# Fitting a minibinder to a ChrR-like cupin domain

The starting design is an 86-residue helical minibinder that rests a long loop and neighboring helices against a bacterial ChrR-like cupin domain-containing protein.

Target sequence: MVRQTVVVGMGFMLAAASAHAQEAKSAEVVVAPLELKWGPAPPVFEKGASMAVVAGDPGKAAPFVVRLKLPAGYKINPHFHPTDENVTVISGTFAVAMGDKFSATGMKSLPAGGFAVLPAQMHHYAMAKTPAVVQVHAVGPFALTYVNPADDPSKRVAPAAAK

Starting binder sequence: MSEEEELKSGAAPFVRLPLPSASEYSSLSPGQKRILEEYRRKAEEVSAKYESDEITGKEYARAMYRLAKAYEKALEEEKRRERARR

This is the structural model for those sequences.
Amino acid sequence: MVRQTVVVGMGFMLAAASAHAQEAKSAEVVVAPLELKWGPAPPVFEKGASMAVVAGDPGKAAPFVVRLKLPAGYKINPHFHPTDENVTVISGTFAVAMGDKFSATGMKSLPAGGFAVLPAQMHHYAMAKTPAVVQVHAVGPFALTYVNPADDPSKRVAPAAAK
Amino acid sequence: MSEEEELKSGAAPFVRLPLPSASEYSSLSPGQKRILEEYRRKAEEVSAKYESDEITGKEYARAMYRLAKAYEKALEEEKRRERARR
């Protein structure tokens, strides 16, 4: 039995506000693959990867969808994210494994149609075994933190690893 | 938080210009579409410089962050001008 402690139907449920939110704010995304706007993947990725935003904005605190295009042999070293990462393989073969050290042996290979959920804070790594496209759904702001900070390509323009 | 601290937080490298849905795009006024297309062209220029190594990853992330904020401001200003027109 649920007790109603919230005033329902009061002025806060003004049809105008609720109707406006339901009718005006939910916009559809209908996009063919060739309509995607590809650019370089963010600098936290090694050069060679491309990214396209399919829906939403990975920089905002809301659900988003991006695609990553990865050349054959492209490696993503052990890392983690602040929110659950849902990965769908769109094309090619994408391998994923859990752990703190990259090892090409024993990874789970996912062909097109493959799917993985990588929970928040879980240390994982990946590679494209062939040229691959993967789709990522998550809640932003998105971030990628390497288990080994030296693996972060974006920090290579920082001072040498002086202590 | 400073701009550099925001860029280091991990969110800023993923910032891109907002992509309007098809229905959102069709509802944009001509002035709003012009602003979107201008800023998309600017983002493409920044991406090309990064791809050619003319700018660093840090410079790329900062430029994209600034473009996104400037686009949002320009779009809001245009909408305000359109509402105020008599």
């Amino acid at each position: 039995m649920v007790r109603q402690t919230v005033v329902v139907g009061m002025g806060f449920m003004l049809a105008a506000a609720s109707a406006h939110a339901q009718e005006a704010k939910s916009a559809e995304v209908v996009v063919a693959p060739l309509e995607l706007k590809w650019g370089p993947a963010p600098p936290v990725f090694e050069k060679g990867a491309s990214m396209a935003v399919v829906a939403g904005d990975p920089g905002k605190a809301a659900p988003f969808v991006v695609r990553l295009k990865l050349p054959a042999g492209y490696k993503i070293n052990p890392h983690f994210h602040p929110t659950d990462e849902n990965v769908t393989v769109i094309s090619g073969t994408f391998a994923v494994a859990m752990g703190d050290k990259f090892s090409a042996t024993g990874m789970k290979s996912l062909p097109a149609g493959g799917f993985a959920v990588l929970p928040a804070q879980m240390h994982h790594y990946a590679m494209a075994k062939t040229p691959a496209v993967v789709q990522v759904h998550a809640v932003g702001p998105f971030a990628l933190t390497y288990v080994n900070p030296a693996d972060d390509p974006s920090k290579r323009v920082a001072p040498a690893a002086a202590k | 938080m400073s701009e550099e601290e925001e860029l280091k937080s991990g969110a800023a490298p993923f910032v891109r210009l907002p992509l309007p849905s098809a229905s959102e795009y069709s509802s944009l006024s001509p002035g709003q579409k012009r602003i979107l297309e201008e800023y998309r062209r600017k983002a493409e220029e920044v991406s090309a410089k990064y791809e050619s190594d003319e700018i660093t990853g840090k410079e790329y992330a900062r430029a994209m962050y600034r473009l996104a904020k400037a686009y949002e401001k320009a779009l809001e200003e245009e909408k305000r001008r359109e509402r105020a027109r008599r």

In the binder's loop, Phe14 lies against a hydrophobic patch that includes target Pro42, Val44, Phe45 and Phe142. Binder Tyr50 and Tyr60 cover target Pro40 and Pro43, while binder Asp53 forms a salt bridge with target Lys47.

All structures and effects on binding here are computed, not measured. Each variant is made from the incumbent, the best design so far, and compared with it by an interface score. Residues belong to the binder unless marked as the target's.

## 1. Gly10Pro/Ala61Leu

Gly10Pro/Ala61Leu is superior by the score and becomes the incumbent. In helix 4, Leu61 reaches target Pro43, where alanine had no lasting contact. Loop position 10 still only grazes the target, though proline may stiffen the chain. The pose shifts and hydrogen bonds from Arg16 and Ser23 disappear. Either swap could be responsible for the gain.

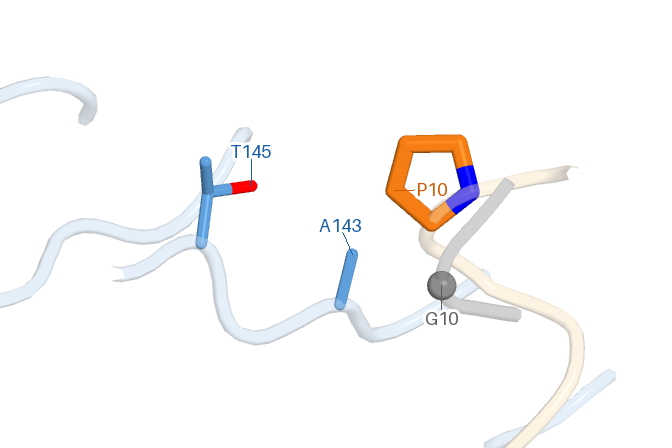
Gly10Pro beside target Ala143 and Thr145, with the old side chain in gray, the new in orange and target residues in blue. In every panel, a dashed line is a polar contact in that particular model; the description keeps to bonds found in a majority of the models.

## 2. Glu3Asp/Tyr50Leu/Glu51Asp

By the score, Glu3Asp/Tyr50Leu/Glu51Asp is far inferior, and the binder cannot be placed reliably. Glu3 had no stable contact, but in helix 3 Glu51 touched target Pro40, and Tyr50 spanned target Pro40, Pro43 and Lys47. Losing that broad ring is a plausible cause.

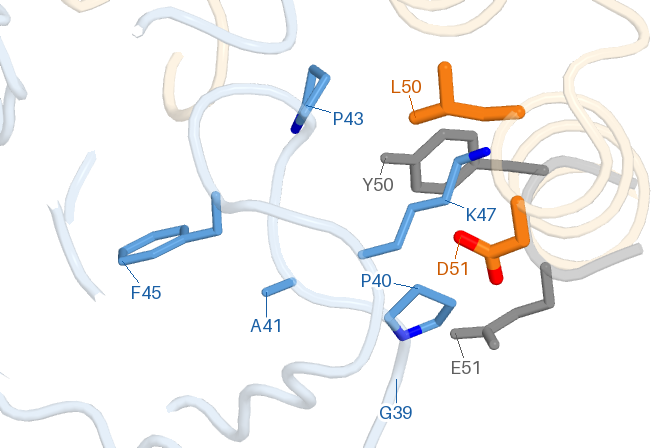
Tyr50Leu/Glu51Asp near target Pro40, Pro43 and Lys47.

## 3. Arg16Ile

The single swap Arg16Ile is inferior by the score. This loop arginine lay against target Met51 and Pro58; in a shifted pose, isoleucine meets target Val53, Asp57 and Pro58. A branched hydrophobic side chain may suit the nearby acid less well than a flexible, positive one.

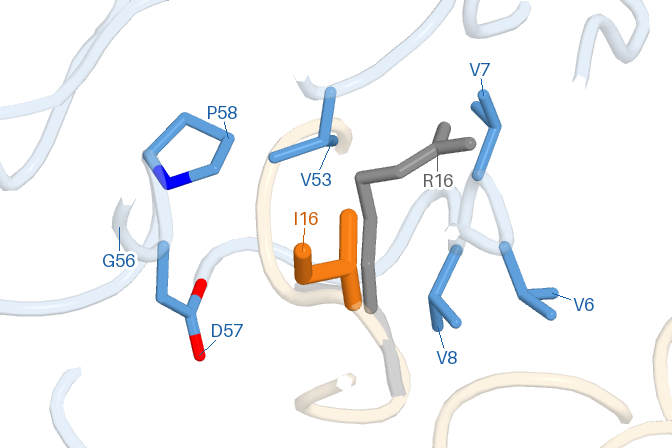
Arg16Ile near target Val53, Asp57 and Pro58, with the old binder overlaid on the new pose.

## 4. Val15Gln/Ser47Ala/Glu51Phe

Val15Gln/Ser47Ala/Glu51Phe proves superior by the score, and all three swaps carry forward. Unlike valine, Gln15 hydrogen-bonds to the backbone of target Gly59. Ala47 keeps serine's contact with target Pro40, while position 51 moves from that proline to target Lys47, whose long hydrocarbon stem can support a ring.

As the pose shifts, Pro13, Leu17 and Leu19 gain contacts, and Tyr50 leaves target Pro40 and Lys47. The benefit may come from this wider reseating.

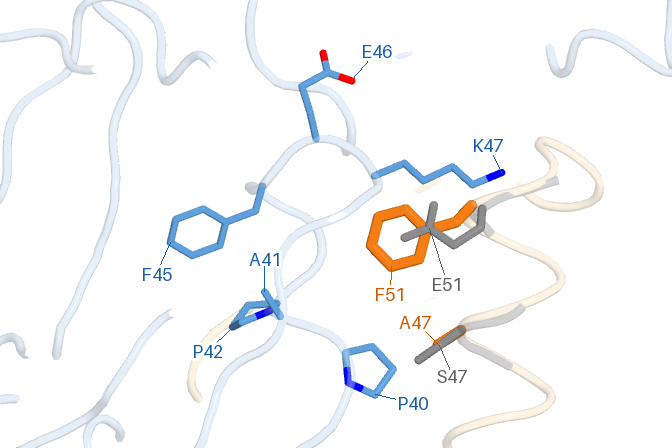
Ser47Ala/Glu51Phe near target Pro40 and Lys47, with the old binder overlaid on the new pose.

## 5. Phe14Met/Glu24Tyr/Tyr50Ile

Phe14Met/Glu24Tyr/Tyr50Ile is far inferior by the score and yields no dependable pose. Phe14 filled the hydrophobic patch and Tyr50 hydrogen-bonded to target backbone, whereas Glu24 only skimmed target Gly56. The two lost rings are the likelier causes.

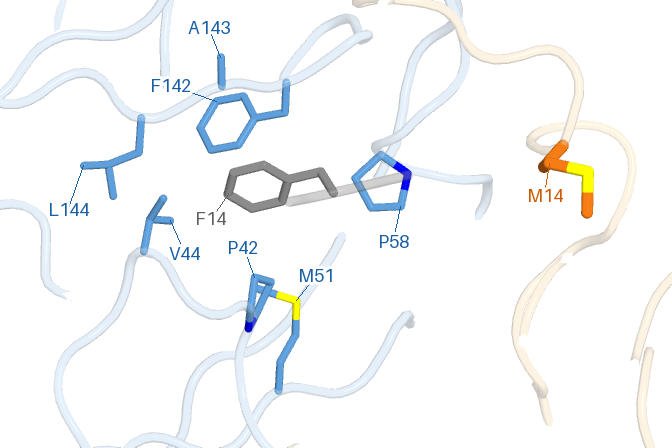
Phe14Met among target Pro42, Val44 and Phe142, with the variant overlaid on the earlier pose.

## 6. Ala11Leu/Phe14His

With Ala11Leu/Phe14His, the design is far inferior by the score, and its placement is uncertain. Ala11 sat at the fringe of the patch occupied by Phe14. Histidine keeps a ring but is smaller and more polar, probably a poor match here, although the bulkier Leu11 may also interfere.

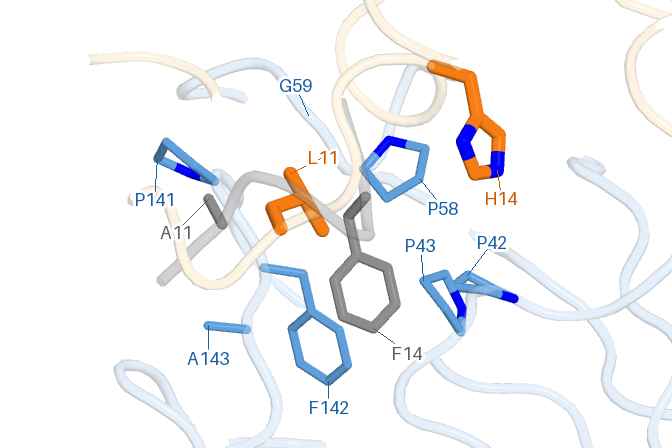
Ala11Leu/Phe14His near target Pro42, Pro141 and Phe142, with the variant overlaid on the earlier pose.

## 7. Gln15Ala/Ala22Asp/Phe51Glu

Gln15Ala/Ala22Asp/Phe51Glu comes out far inferior by the score and adopts a different pose. Ala15 loses the bond to target Gly59, position 22 leaves target Val31 and Glu35, and Glu51 returns from target Lys47 to target Pro40. Repulsion between Asp22 and target Glu35 could contribute.

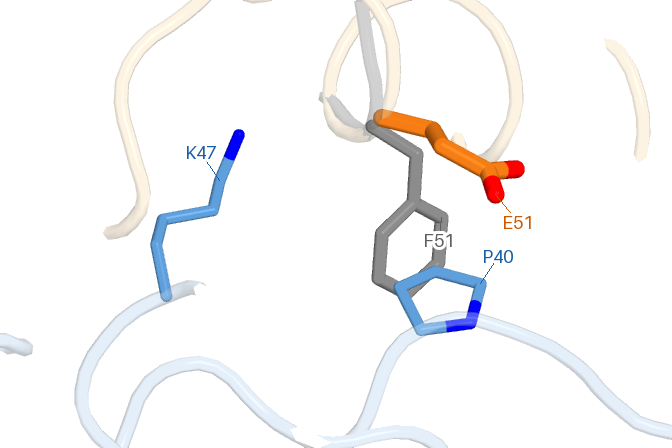
Phe51Glu near target Pro40 and Lys47, with the old binder overlaid on the new pose.

## 8. Ala11Glu/Leu19Phe/Tyr60Phe

The score rates Ala11Glu/Leu19Phe/Tyr60Phe far inferior. In the loop, Phe19 trades leucine's contacts with target Gly39 and Met51 for target Val53. Glu11 settles against target Pro141, and Phe60 stays on target Pro43, but the shifted pose takes Pro13 and Tyr50 off that residue. The ring at position 19 may fit poorly.

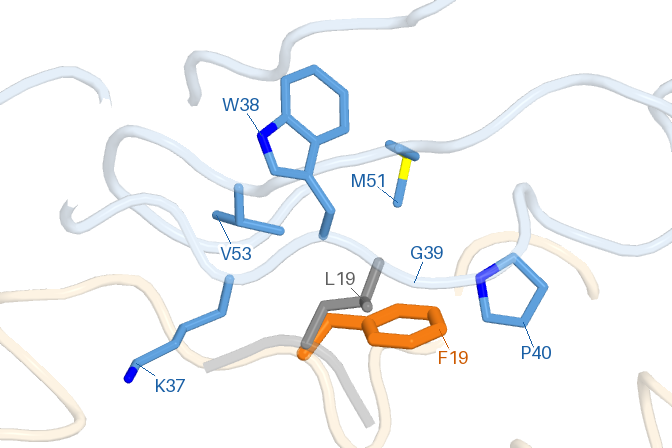
Leu19Phe beside target Gly39, Met51 and Val53.

## 9. Gln15Ala/Tyr25Ser/Asp53Gly

Gln15Ala/Tyr25Ser/Asp53Gly is far inferior by the score. Each shortened residue gives something up: position 15 its hydrogen bond to target Gly59, position 25 its packing against target Lys37, and position 53 its contact with target Ala160. Leu17 gains target Pro42, apparently too little to compensate.

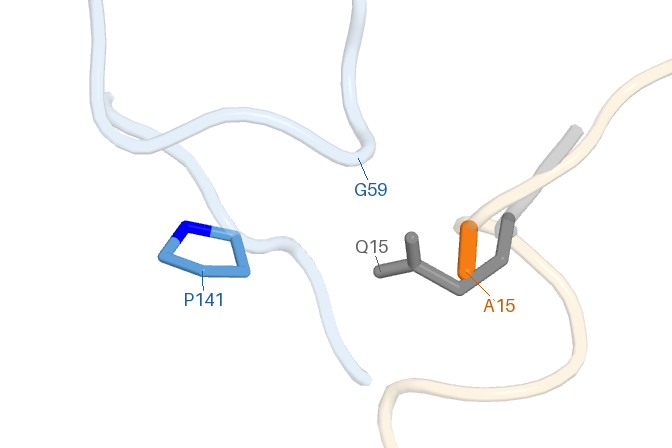
Gln15Ala near target Gly59 and Pro141.

## 10. Ala22Pro

On its own, Ala22Pro is superior by the score and gives the new incumbent. Proline retains alanine's contacts with target Val31 and Glu35 and adds target Leu36 and Val54. It sits at the start of helix 2, where proline is well tolerated, so it probably adds hydrophobic packing at little structural cost. Elsewhere, Asp53 regains its salt bridge with target Lys47, and Tyr50 leaves target Ser154.

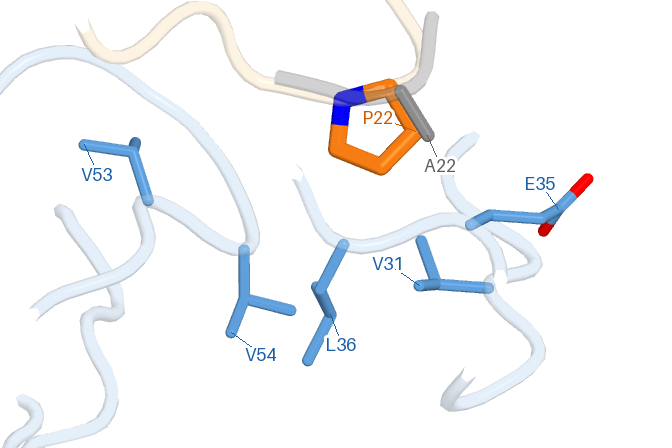
Ala22Pro among target Val31, Glu35, Leu36 and Val54.

## 11. Tyr50Gln/Lys58Met

Tyr50Gln/Lys58Met is inferior by the score. Gln50 only brushes target Lys47, which tyrosine lay against. In helix 4, Met58 keeps a backbone hydrogen bond with target Ser154 but loses the one with target Arg156, along with packing against target Val157. Either site could explain the decline.

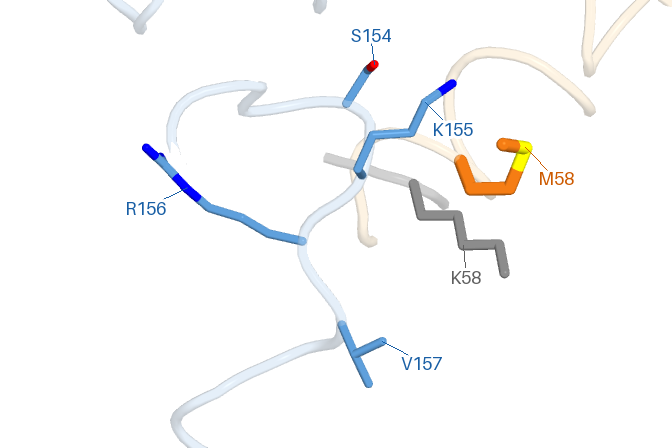
Lys58Met beside target Ser154, Arg156 and Val157.

## 12. Pro20Trp/Gly57Pro/Lys58Ser

By the score, Pro20Trp/Gly57Pro/Lys58Ser is far inferior. Pro57 fits more closely than glycine against target Pro153, Ser154 and Arg156, but Ser58 loses the backbone bonds to that segment. Trp20 barely reaches target Lys37, proline's former partner, and Leu17, Leu19 and Arg40 also lose contacts, suggesting a disturbed loop.

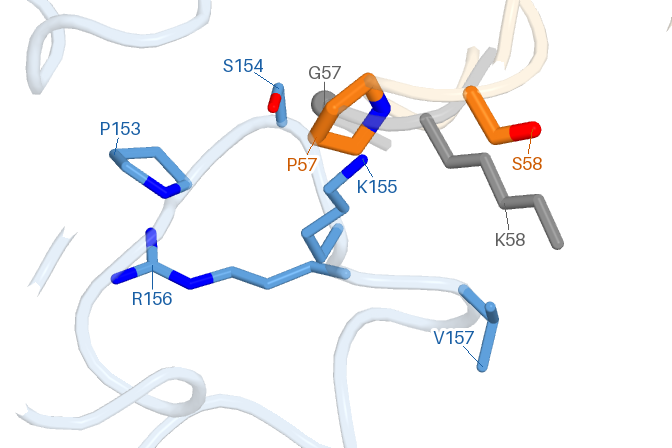
Gly57Pro/Lys58Ser along the target segment from Pro153 to Val157.

## 13. Pro13Ala/Gln15Arg

Pro13Ala/Gln15Arg is far inferior by the score, with no trustworthy pose. Pro13 rested on target Val44, and Gln15 bonded to target Gly59. Because they flank Phe14, a looser backbone on one side and a longer, charged side chain on the other might unseat it.

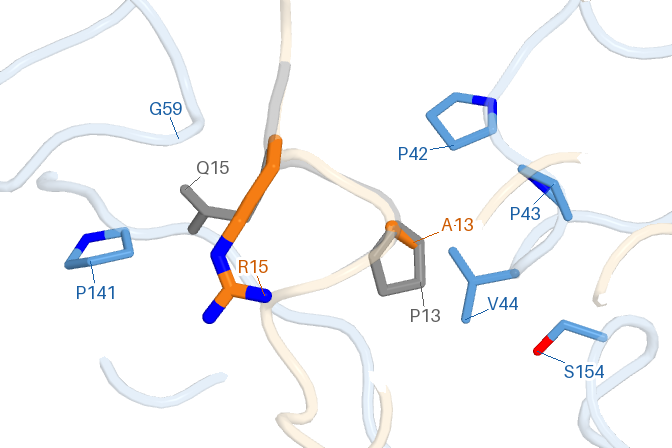
Pro13Ala/Gln15Arg near target Pro43, Val44 and Gly59.

## 14. Leu19Trp

Leu19Trp alone is far inferior by the score. Tryptophan lies against target Lys37 instead of target Gly39 and Met51. Pro20 loses its contact with that lysine, and Arg40 its bond to the backbone of target Trp38, though Pro10 and Ser21 gain contacts. Together with the Phe19 variant, this suggests that the site suits leucine better than a bulky ring.

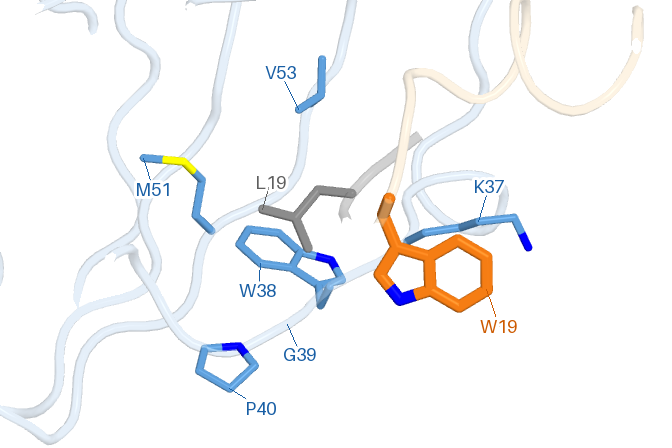
Leu19Trp beside target Lys37, Gly39 and Met51.

## 15. Glu6Phe

The swap Glu6Phe is far inferior by the score. Neither side chain at this helix 1 position makes lasting contact, so local interactions do not explain the result. The pose shifts: Pro10 and Arg16 gain interactions, while Leu17 and Leu19 lose packing.

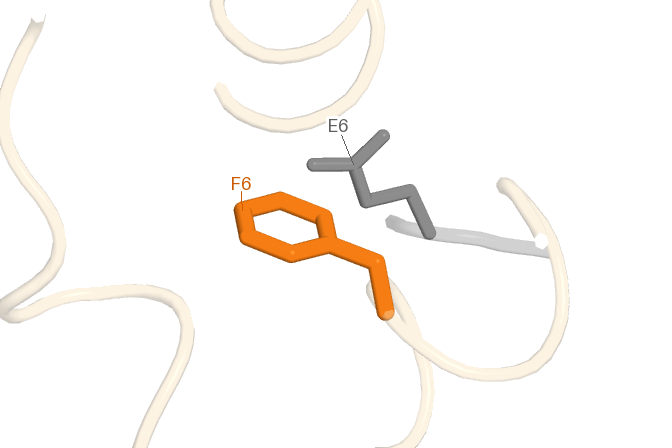
Glu6Phe, with no target residue close enough to draw.

## 16. Glu6Leu/Pro20Leu/Glu24Leu

Glu6Leu/Pro20Leu/Glu24Leu ranks as far inferior by the score, and no convincing pose emerges. Of the replaced residues, only Pro20 held a steady contact, with target Lys37. Lost loop rigidity or the exchange of charges for hydrophobic groups could be responsible.

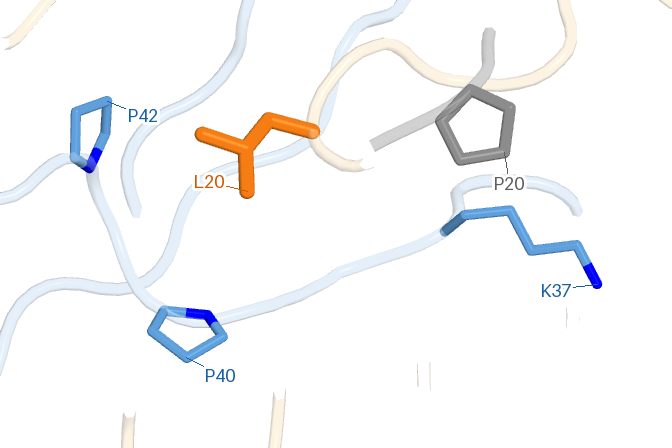
Pro20Leu near target Lys37, Pro40 and Pro42, with the variant overlaid on the earlier pose.

## 17. Tyr25Leu/Glu37Met/Ala47Arg

Tyr25Leu/Glu37Met/Ala47Arg is far inferior by the score. Leu25 keeps little of tyrosine's contact with target Lys37, and binder Met37 removes a negative charge near that lysine. Arg47 still meets target Pro40, but Leu17, Pro20 and Arg40 lose contacts. A poorer fit around target Lys37 is one possible explanation.

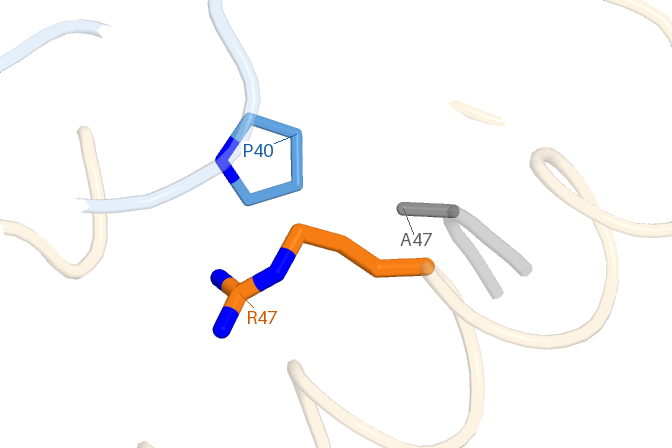
Ala47Arg against target Pro40.

## The best design and what the target wants

Variant 10 is the best overall and far superior to the start by the score. It carries Gly10Pro/Val15Gln/Ala22Pro/Ser47Ala/Glu51Phe/Ala61Leu, and its interface is predicted with confidence.

Final binder sequence: MSEEEELKSPAAPFQRLPLPSPSEYSSLSPGQKRILEEYRRKAEEVAAKYFSDEITGKEYLRAMYRLAKAYEKALEEEKRRERARR

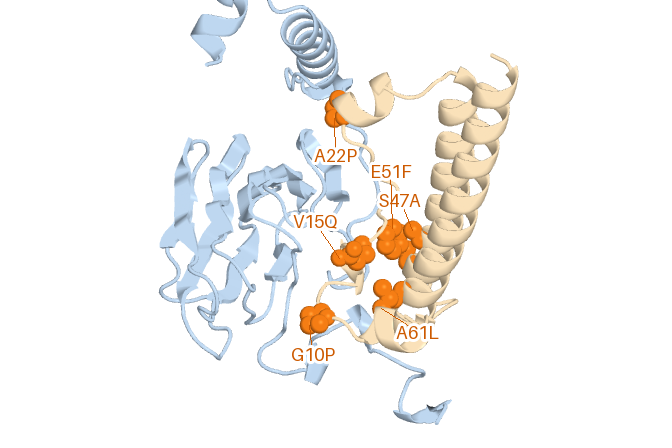
The final complex, with the target pale blue, the binder pale orange and side chains that differ from the start as orange spheres.

The predictions favor a closely fitted hydrophobic loop. Phe14 covers the patch around target Val44, Phe45 and Phe142, flanked by Pro13 and by Gln15, a hydrogen-bond partner for the backbone of target Gly59. Medium-sized aliphatic side chains follow, with Leu17 on target Pro42 and Pro58 and Leu19 on target Gly39 and Met51. Pro20 and Tyr25 offer rings to target Lys37. Pro22, the only gain traced to a single swap, reaches target Leu36 and Val54.

Beyond the loop, the predictions favor largely nonpolar cover for the target's prolines: Ala47 on target Pro40, and Tyr60 and Leu61 on target Pro43. Target Lys47 takes both aromatic packing, from Tyr50 and Phe51, and an opposite charge, from Asp53. Arg40, Thr56 and Lys58 add hydrogen bonds to target backbone.

Single swaps argue against tryptophan at position 19, isoleucine at 16 and phenylalanine at 6. With less certainty, because the swaps came in groups, the predictions also disfavor replacing Phe14, Pro20, Tyr50 or Lys58, shortening Gln15 or Tyr25, and placing an acid at position 22.